The target is a class I SAM-dependent methyltransferase from the Patescibacteria group.

Target sequence: MAKDTEFYNKISGRYSEDRYPDVANSYTQSFFNRRLELLVSAIKQTVLVQGSGLSVLEIGCADGVVLRKIYEVFNKNISYLVGLDISPKMIEVASRENSDVGILFKVRNDYKDLRKFNLILEVGVINYTESVSSEMAYAHSVLDDGGYYICSFAGTDSLLNRIKPGDKGYNNFLSYEEYEESIKEFFTIEKKIPVGFFVPLLWRLPALARFKQPIIENLFKYISPNLFHENIYVLRKK

Starting minibinder sequence: MPSRSDYTPRERRHLESLTRFVREAVRSRGAEDPVEAIAEAMSAAAAEAEAQGRIGPDADDEEVMFAVDDELLEVLR

Here is the predicted structure of the unmutated complex.
């Protein structure tokens, strides 16, 4: 137990290698790594604003890798962490693989607690839900005053979604403007963070692509944020 | 920095192909919104790949991206 850093690296390395490889060899791997990096950065900024420890809800927690990362980065500043997912199998994996840390994992439909959170995360989830409006209403109802809701969305106007022949698996097919109109009924948008910019031919050469991708994204995020595959939104209650 | 080396000949050829694609997209679709012209040209490449049966209706993102790449390389030959 005295090998804190090395111990935590081994545990997190096992779960992140399937989803977040150390070396990205495809656009998709690069996208997931970049999205996680930007999410953690956004959360760090919210910690600087908050005067109390973090109480975090993650909607769509999967195997718990994001909440595990939050625990490792912020552990002395955490009040409690809750992860919800609709899949009972994913919750079983998350609970088993993170049994050494204090994170509550529950199947979403089984979670009945009335407690509130000062940080809510819903990344890579909203496109698959039944309704944007009901996700916004739920997050609004369980968010503390002064808390942050950080979510992501893949707009139909993104370059990648324009070139796909239909979008299998999405229930919510909205442009970024339409999605933002739905958000503004419940929340103020404090920040919009574009992630994932498809460049043709680039990922045929992964070594070059790993070097060029972040440079290209940092340039184009100011020019064409709605061509990006997803945008991360940092939201506050109205 | 991950690399200090010059581009390999293969990397240079791919970058030149991308440059030609961008130039042709802007020329054929208008220069007044070059980013949108590029997006429209990529959509046209995907539609051609789909018409040729290289993109199915259930294709995932990687399949679509590779089919666009393949169409662009075919057109630029």
């Amino acid at each position: 137990m005295a090998k804190d850093t090395e111990f935590y690296n081994k545990i997190s390395g096992r779960y992140s290698e399937d989803r977040y490889p150390d070396v990205a060899n495809s656009y998709t791997q690069s996208f997931f790594n970049r999205r996680l990096e930007l999410l953690v950065s956004a959360i760090k900024q919210t910690v600087l604003v908050q005067g109390s420890g973090l109480s975090v809800l993650e909607i769509g927690c999967a195997d718990g890798v994001v909440l595990r990362k939050i625990y490792e980065v912020f552990n002395k500043n955490i009040s409690y962490l809750v992860g919800l997912d609709i899949s009972p199998k994913m919750i079983e994996v998350a609970s088993r693989e993170n049994s050494d840390v204090g994170i509550l994992f529950k199947v979403r439909n089984d979670y009945k607690d009335l407690r509130k959170f000062n940080l809510i995360l819903e990344v890579g989830v909203i496109n698959y839900t039944e309704s944007v409006s009901s996700e916004m209403a739920y997050a609004h109802s369980v968010l503390d005053d002064g808390g942050y809701y950080i979510c992501s969305f893949a707009g139909t106007d993104s370059l990648l979604n324009r070139i796909k022949p239909g979008d299998k698996g999405y229930n919510n097919f909205l442009s970024y403007e339409e999605y933002e109109e739905s958000i503004k009924e419940f929340f103020t948008i404090e920040k919009k963070i574009p992630v994932g910019f498809f460049v043709p031919l680039l990922w045929r050469l992964p070594a070059l692509a790993r070097f060029k991708q972040p440079i290209i994204e940092n340039l184009f995020k100011y020019i064409s944020p709605n061509l990006f595959h997803e945008n991360i939104y940092v939201l506050r209650k109205k | 920095m991950p690399s200090r080396s010059d581009y390999t000949p293969r990397e240079r050829r791919h970058l030149e192909s991308l440059t030609r694609f961008v130039r042709e997209a802007v020329r054929s679709r208008g220069a007044e919104d070059p980013v949108e012209a590029i997006a429209e040209a990529m959509s046209a490449a995907a539609a051609e790949a789909e018409a040729q049966g290289r993109i199915g209706p259930d294709a995932d993102d990687e399949e679509v991206m590779f089919a666009v790449d393949d169409e662009l390389l075919e057109v630029l030959r």

All structures here are models, and each binding outcome is a prediction drawn from them, not a measurement.

With L18F, D69L and L72V, the binder was expected to bind less tightly than the starting design, which remained the current lead. Binder Leu18 and Leu72 had rested on target Leu201 and Pro200, respectively, while binder Asp69 hydrogen-bonded to the target's Leu201 backbone and paired with its Arg204. The variant could not be placed reliably, but leucine can make neither polar interaction, a plausible cost.

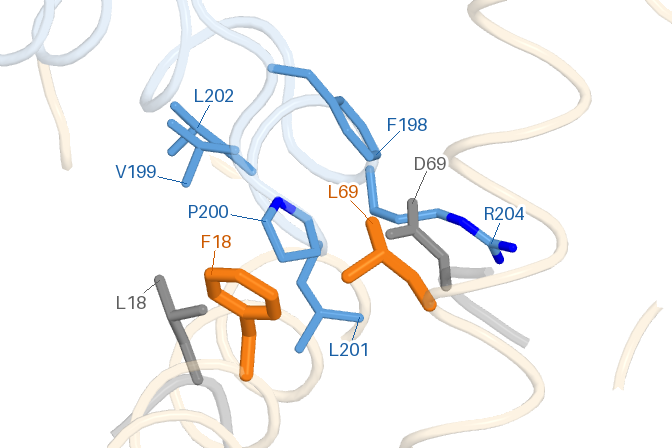
D69L and L18F laid onto the earlier pose near target Pro200, Leu201 and Arg204, with old side chains gray, new ones orange and target residues blue. Throughout, dashed lines are the polar contacts of just the one model drawn; the text counts only contacts that most of the models share.

Predicted affinity for the P57A, V64M, D69F variant went down sharply, and no dependable complex emerged. Binder Pro57 had only grazed the target, whereas Val64, in helix 3, lay against target Ile163 and Lys164. A second hydrophobic replacement for binder Asp69 suggested that its polar group mattered, although the other mutations could have contributed.

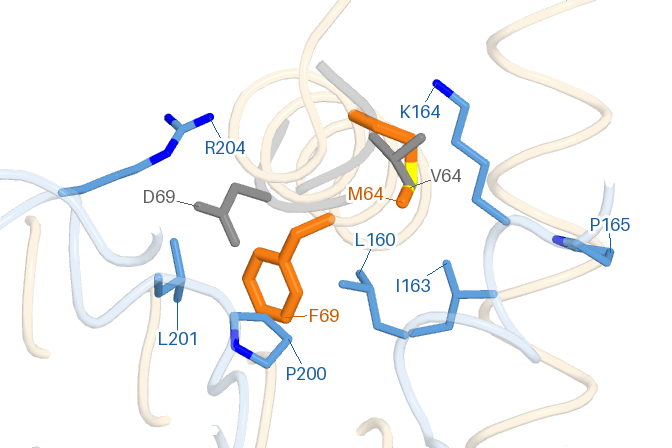
D69F and V64M with target Ile163, Lys164, Leu201 and Arg204.

Variant E11Q, L15E, E62D, modelled against the target, showed about the same affinity and was not kept. Binder Gln11 still touched target Leu205, and position 15 traded packing on target Leu208 for a salt bridge to Lys212. The binder's shorter Asp62 preserved the hydrogen bonds to target Thr28 and added one to Ser26, so either acid seemed workable there.

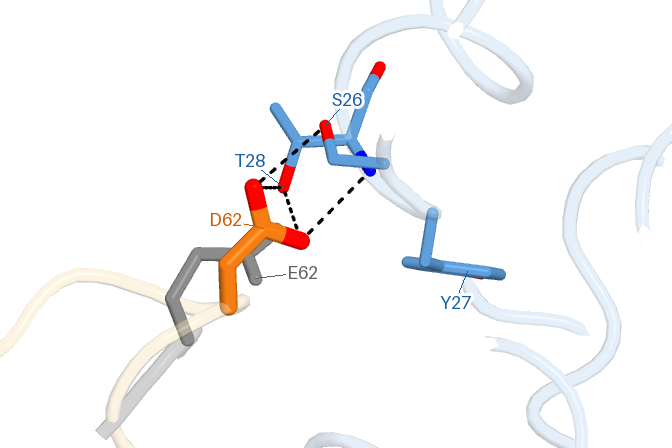
E62D beside target Ser26, Tyr27 and Thr28.

Within the binder, the E36Q, D61R and L73H mutations decreased predicted affinity. Binder Glu36 and Asp61 had formed salt bridges with target Arg162 and Lys164, and binder Leu73 had covered target Leu201. The new arrangement was uncertain, but neutralizing one acid and reversing another probably suited these basic partners poorly.

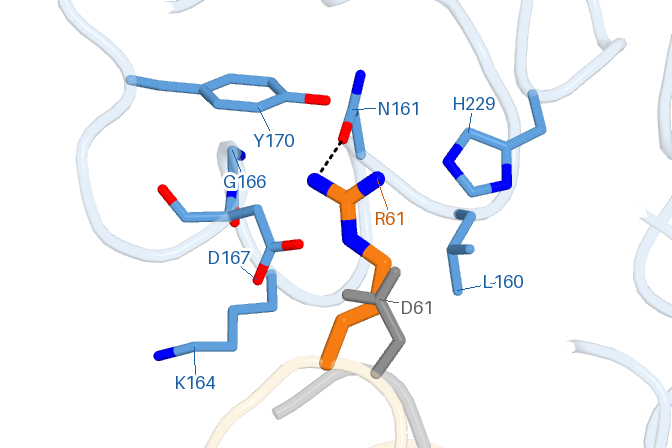
D61R near target Leu160, Lys164 and Asp167.

The computed effect of A39F and S43T was weaker binding than the current lead's. Both original helix 2 residues only brushed the target near its Arg162. Phenylalanine may have been too bulky for that space, though there was no trustworthy model to check.

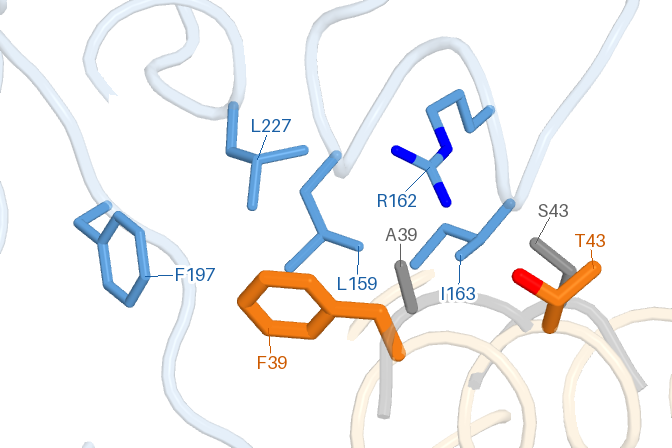
A39F and S43T with target Leu159, Arg162 and Ile163.

With E11D, L18F and F66D, the binder was expected to bind more tightly, and this variant became the current lead. The binder shifted on the target, its Asp11 keeping the contact with target Leu205. Where binder Leu18 had reached only target Leu201, Phe18 spread across Val199, Leu201 and Leu202, a hydrophobic loop well suited to a broad ring. Binder Phe66 had lain against target Arg204; Asp66 formed a salt bridge with it, as binder Asp69 lost its own, and touched target Trp203. L18F had also appeared in the first variant, so its companions evidently mattered.

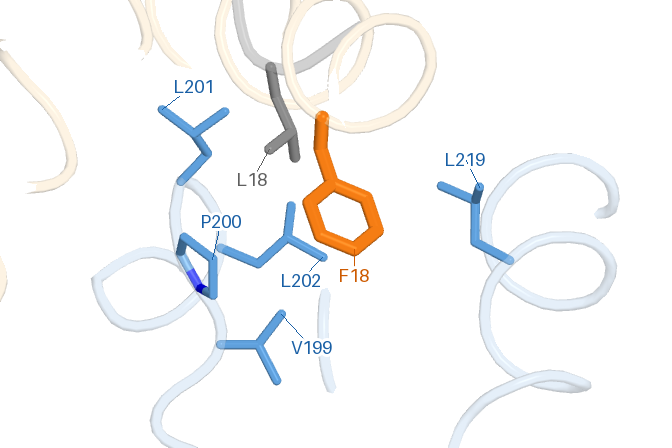
L18F among target Val199, Pro200, Leu201 and Leu202.

Predicted affinity for the P2E, M65V, L73F variant fell steeply. Binder Met65 had nestled among target Leu160, Phe198, Pro200 and Trp203, but the short, branched valine reached only Tyr27 and Phe198, probably leaving that patch underfilled. Binder position 2 also lost target Ala207, while position 73 stayed on target Leu201.

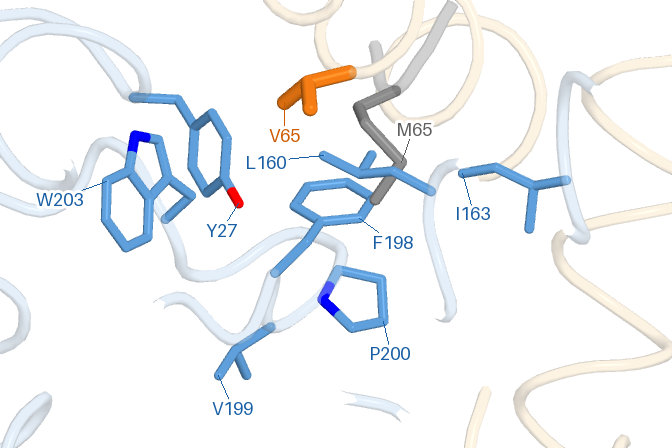
M65V with target Tyr27, Leu160, Phe198, Pro200 and Trp203.

Variant Y7W, D11G, M65Q showed a large loss in computed affinity. Binder Trp7 did not hold the tyrosine's contact with target Ala207, and Gly11, a poor helix former, scarcely reached target Leu205. Binder Gln65 kept most of methionine's neighbours, losing target Pro200, but set a polar amide among hydrophobic groups. Any of these could have hurt.

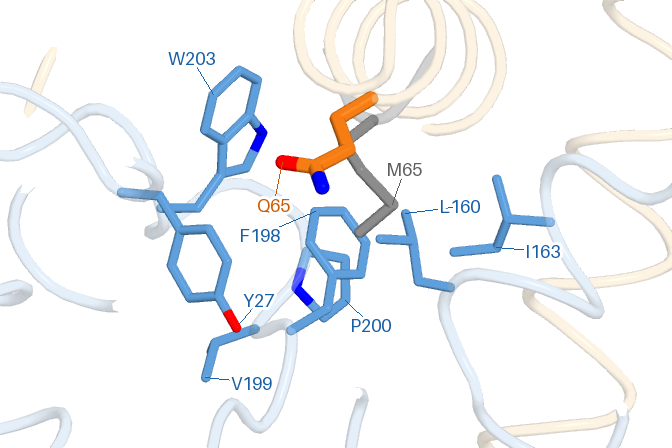
M65Q with target Leu160, Phe198, Pro200 and Trp203.

Within the binder, Y7L and D66L greatly decreased predicted affinity. The binder moved, and its Leu7 had no stable partner in place of target Ala207. Binder Leu66 gave up both the packing on target Trp203 and the salt bridge to Arg204, consistent with a preference for an acid here.

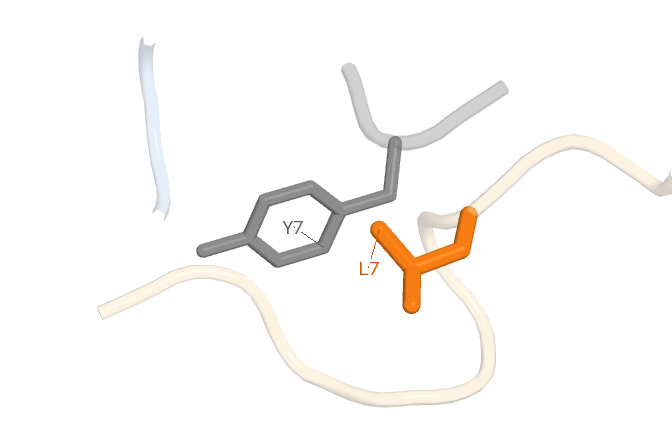
Y7L, with the old binder laid onto the new pose and no target residue close enough to draw.

The modelled effect of L15V, I38E and E62R was much weaker binding than the current lead's. Binder Leu15 had touched target Leu202 and Ile216, and binder Ile38 had touched target Leu159. Binder Glu62 had hydrogen-bonded to target Tyr27 and Thr28 and paired with Arg204. No reliable placement was found, but a charge against leucine and an arginine facing arginine were both likely liabilities.

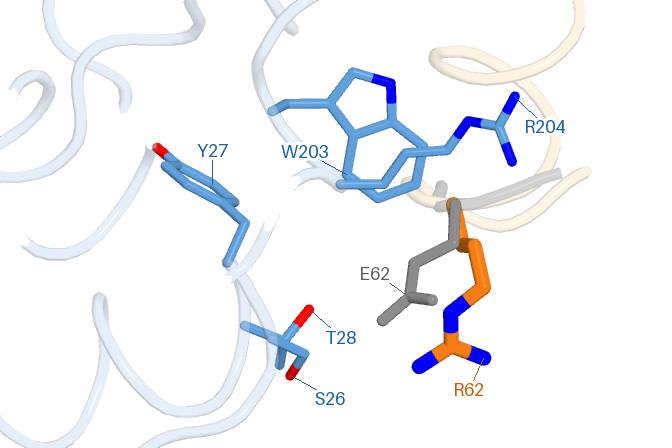
E62R near target Tyr27, Thr28, Trp203 and Arg204.

With M42W and D60E, the binder was expected to bind less tightly. In helix 2, Trp42 kept methionine's contacts with target Leu159 and Pro200 but exchanged Ile163 for Val199. Binder position 60 remained marginal. The rigid ring may have fitted less well, though the contacts gave no clear explanation.

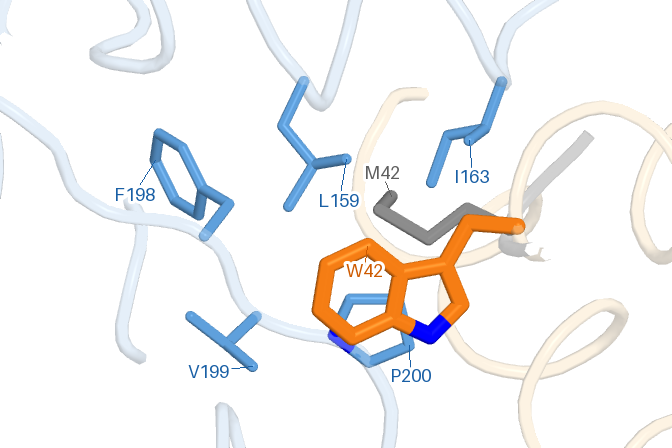
M42W among target Leu159, Ile163, Val199 and Pro200.

Predicted affinity for the E36R, A39L, A46P variant dropped sharply, and its position on the target was unresolved. Binder Arg36 replaced the acid paired with target Arg162, and binder Leu39 added bulk where alanine already touched that arginine. Proline at position 46 may also have distorted helix 2.

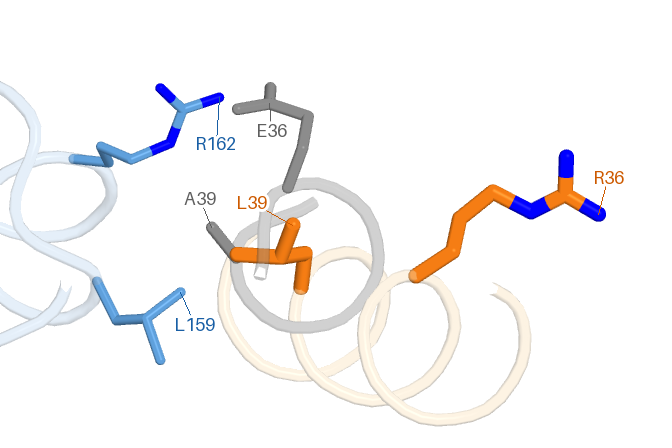
A39L and E36R with target Leu159 and Arg162.

Variant D61E, D69W, modelled against the target, showed a large loss in affinity and no credible binding geometry. Binder Asp61 had bridged target Lys164 and Lys168, while binder Asp69 had hydrogen-bonded to target Trp203 and the Leu201 backbone. Because glutamate preserves charge, the bulky tryptophan was the likelier cause, in line with the earlier replacements at position 69.

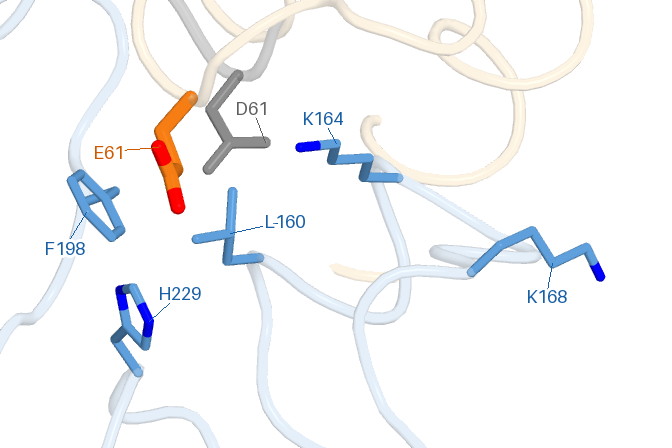
D61E near target Leu160, Lys164, Lys168 and Phe198.

Within the binder, D61N and E62R strongly decreased predicted affinity. Neutral Asn61 still touched target Leu160 but lost the salt bridges to Lys164 and Lys168. Binder Arg62 lost the hydrogen bonds to target Tyr27 and Thr28 and brought positive charge close to Arg204. Both changes pointed to a need for negative charge along this face of helix 3.

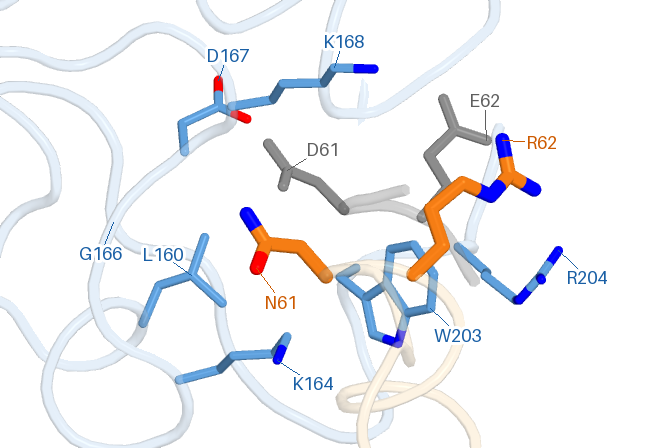
E62R and D61N with target Lys164, Lys168, Trp203 and Arg204.

The computed effect of S43V, E50R and V64T was stronger binding, and all three mutations entered the current lead. Binder Val43 lay against target Arg162, which serine had hardly reached. Binder Arg50 hydrogen-bonded to the backbone of target Ile163, whereas glutamate had lacked a steady partner. These gains in helix 2 may have outweighed the looser contact of binder Thr64 with target Ile163 and Lys164.

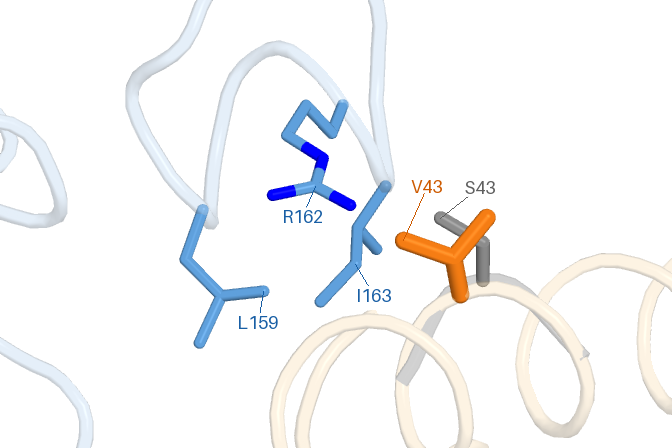
S43V beside target Leu159, Arg162 and Ile163.

With L15W and D33N, the binder was expected to bind more tightly, and this variant became the current lead. Binder Leu15 had by then touched only target Leu202; tryptophan also reached Lys212 and Ile216, its large ring plausibly covering more nonpolar surface. In a binder loop, Asn33 gained a hydrogen bond to target Ser224 where aspartate had made no lasting contact.

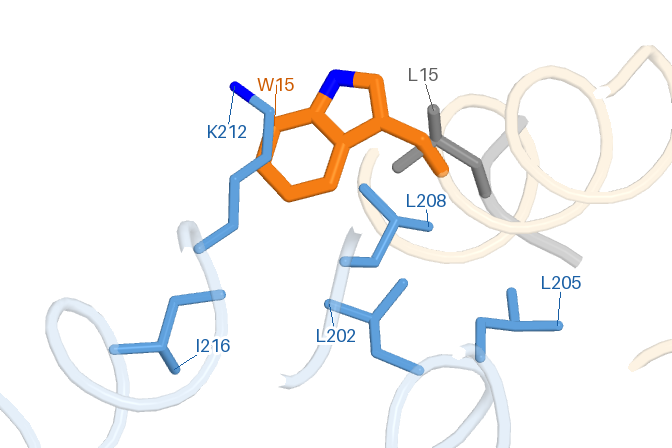
L15W among target Leu202, Lys212 and Ile216.

Predicted affinity for the V35M, M65F, D66E variant went down. Binder Met35 lost valine's contact with target Ile223, although Phe65 added target Leu160 and Ile163, and Glu66 kept the salt bridge to target Arg204. Nearby, binder Asp61 lost its pairing with target Lys168, and binder Glu62 lost a hydrogen bond to target Thr28. The larger side chains may have gained packing at the expense of polar geometry.

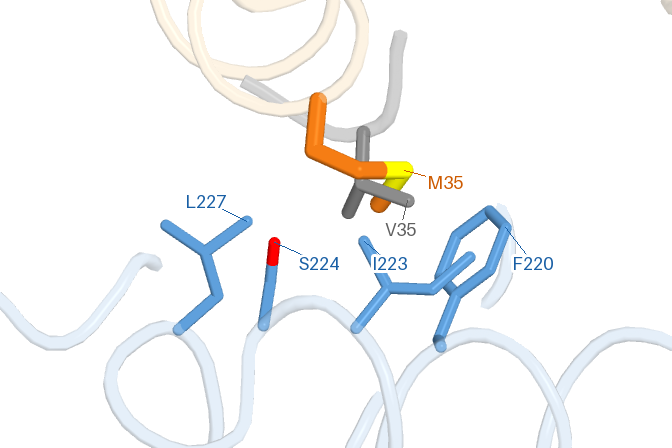
V35M with target Phe220, Ile223, Ser224 and Leu227.

The best design overall carried E11D, L15W, L18F, D33N, S43V, E50R, V64T and F66D. It was predicted to bind far more tightly than the starting design, with a confidently modelled interface.

Final sequence: MPSRSDYTPRDRRHWESFTRFVREAVRSRGAENPVEAIAEAMVAAAAEARAQGRIGPDADDEETMDAVDDELLEVLR

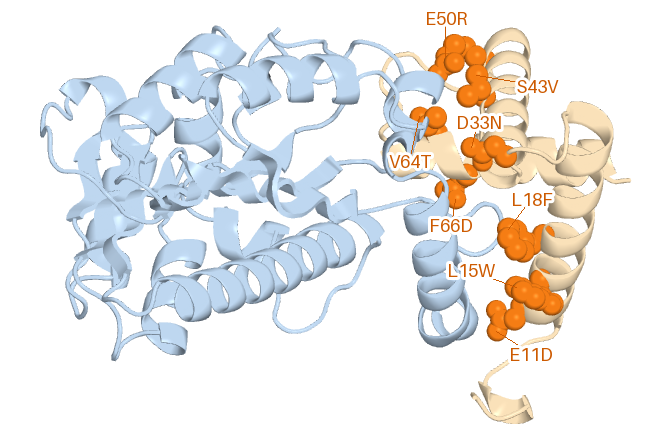
The final complex, with the target pale blue, the binder pale orange and side chains that differ from the start as orange spheres.

No mutation was tried alone, so the preferences at individual positions are inferences. The predictions favored an acidic helix 3 on the binder: Asp61 facing target Lys164 and Lys168, an acid at 62 facing target Thr28, Asp66 facing target Arg204, and Asp69 bonding to the target's Leu201 backbone. Among these acids, flexible Met65 suited target Phe198 and Trp203.

They also favored large aromatics at binder positions 15 and 18, over the hydrophobic surface around target Leu202 and Ile216. In helix 2, Val35, Met42 and Val43 supplied packing and Glu36 paired with target Arg162, while binder Arg50 and loop residue Asn33 added hydrogen bonds. The changes to avoid, by these predictions, were neutralizing or reversing the acids at binder positions 36, 61, 62, 66 and 69, replacing Met42 or Met65, enlarging Ala39, and putting glycine or proline into the contact helices.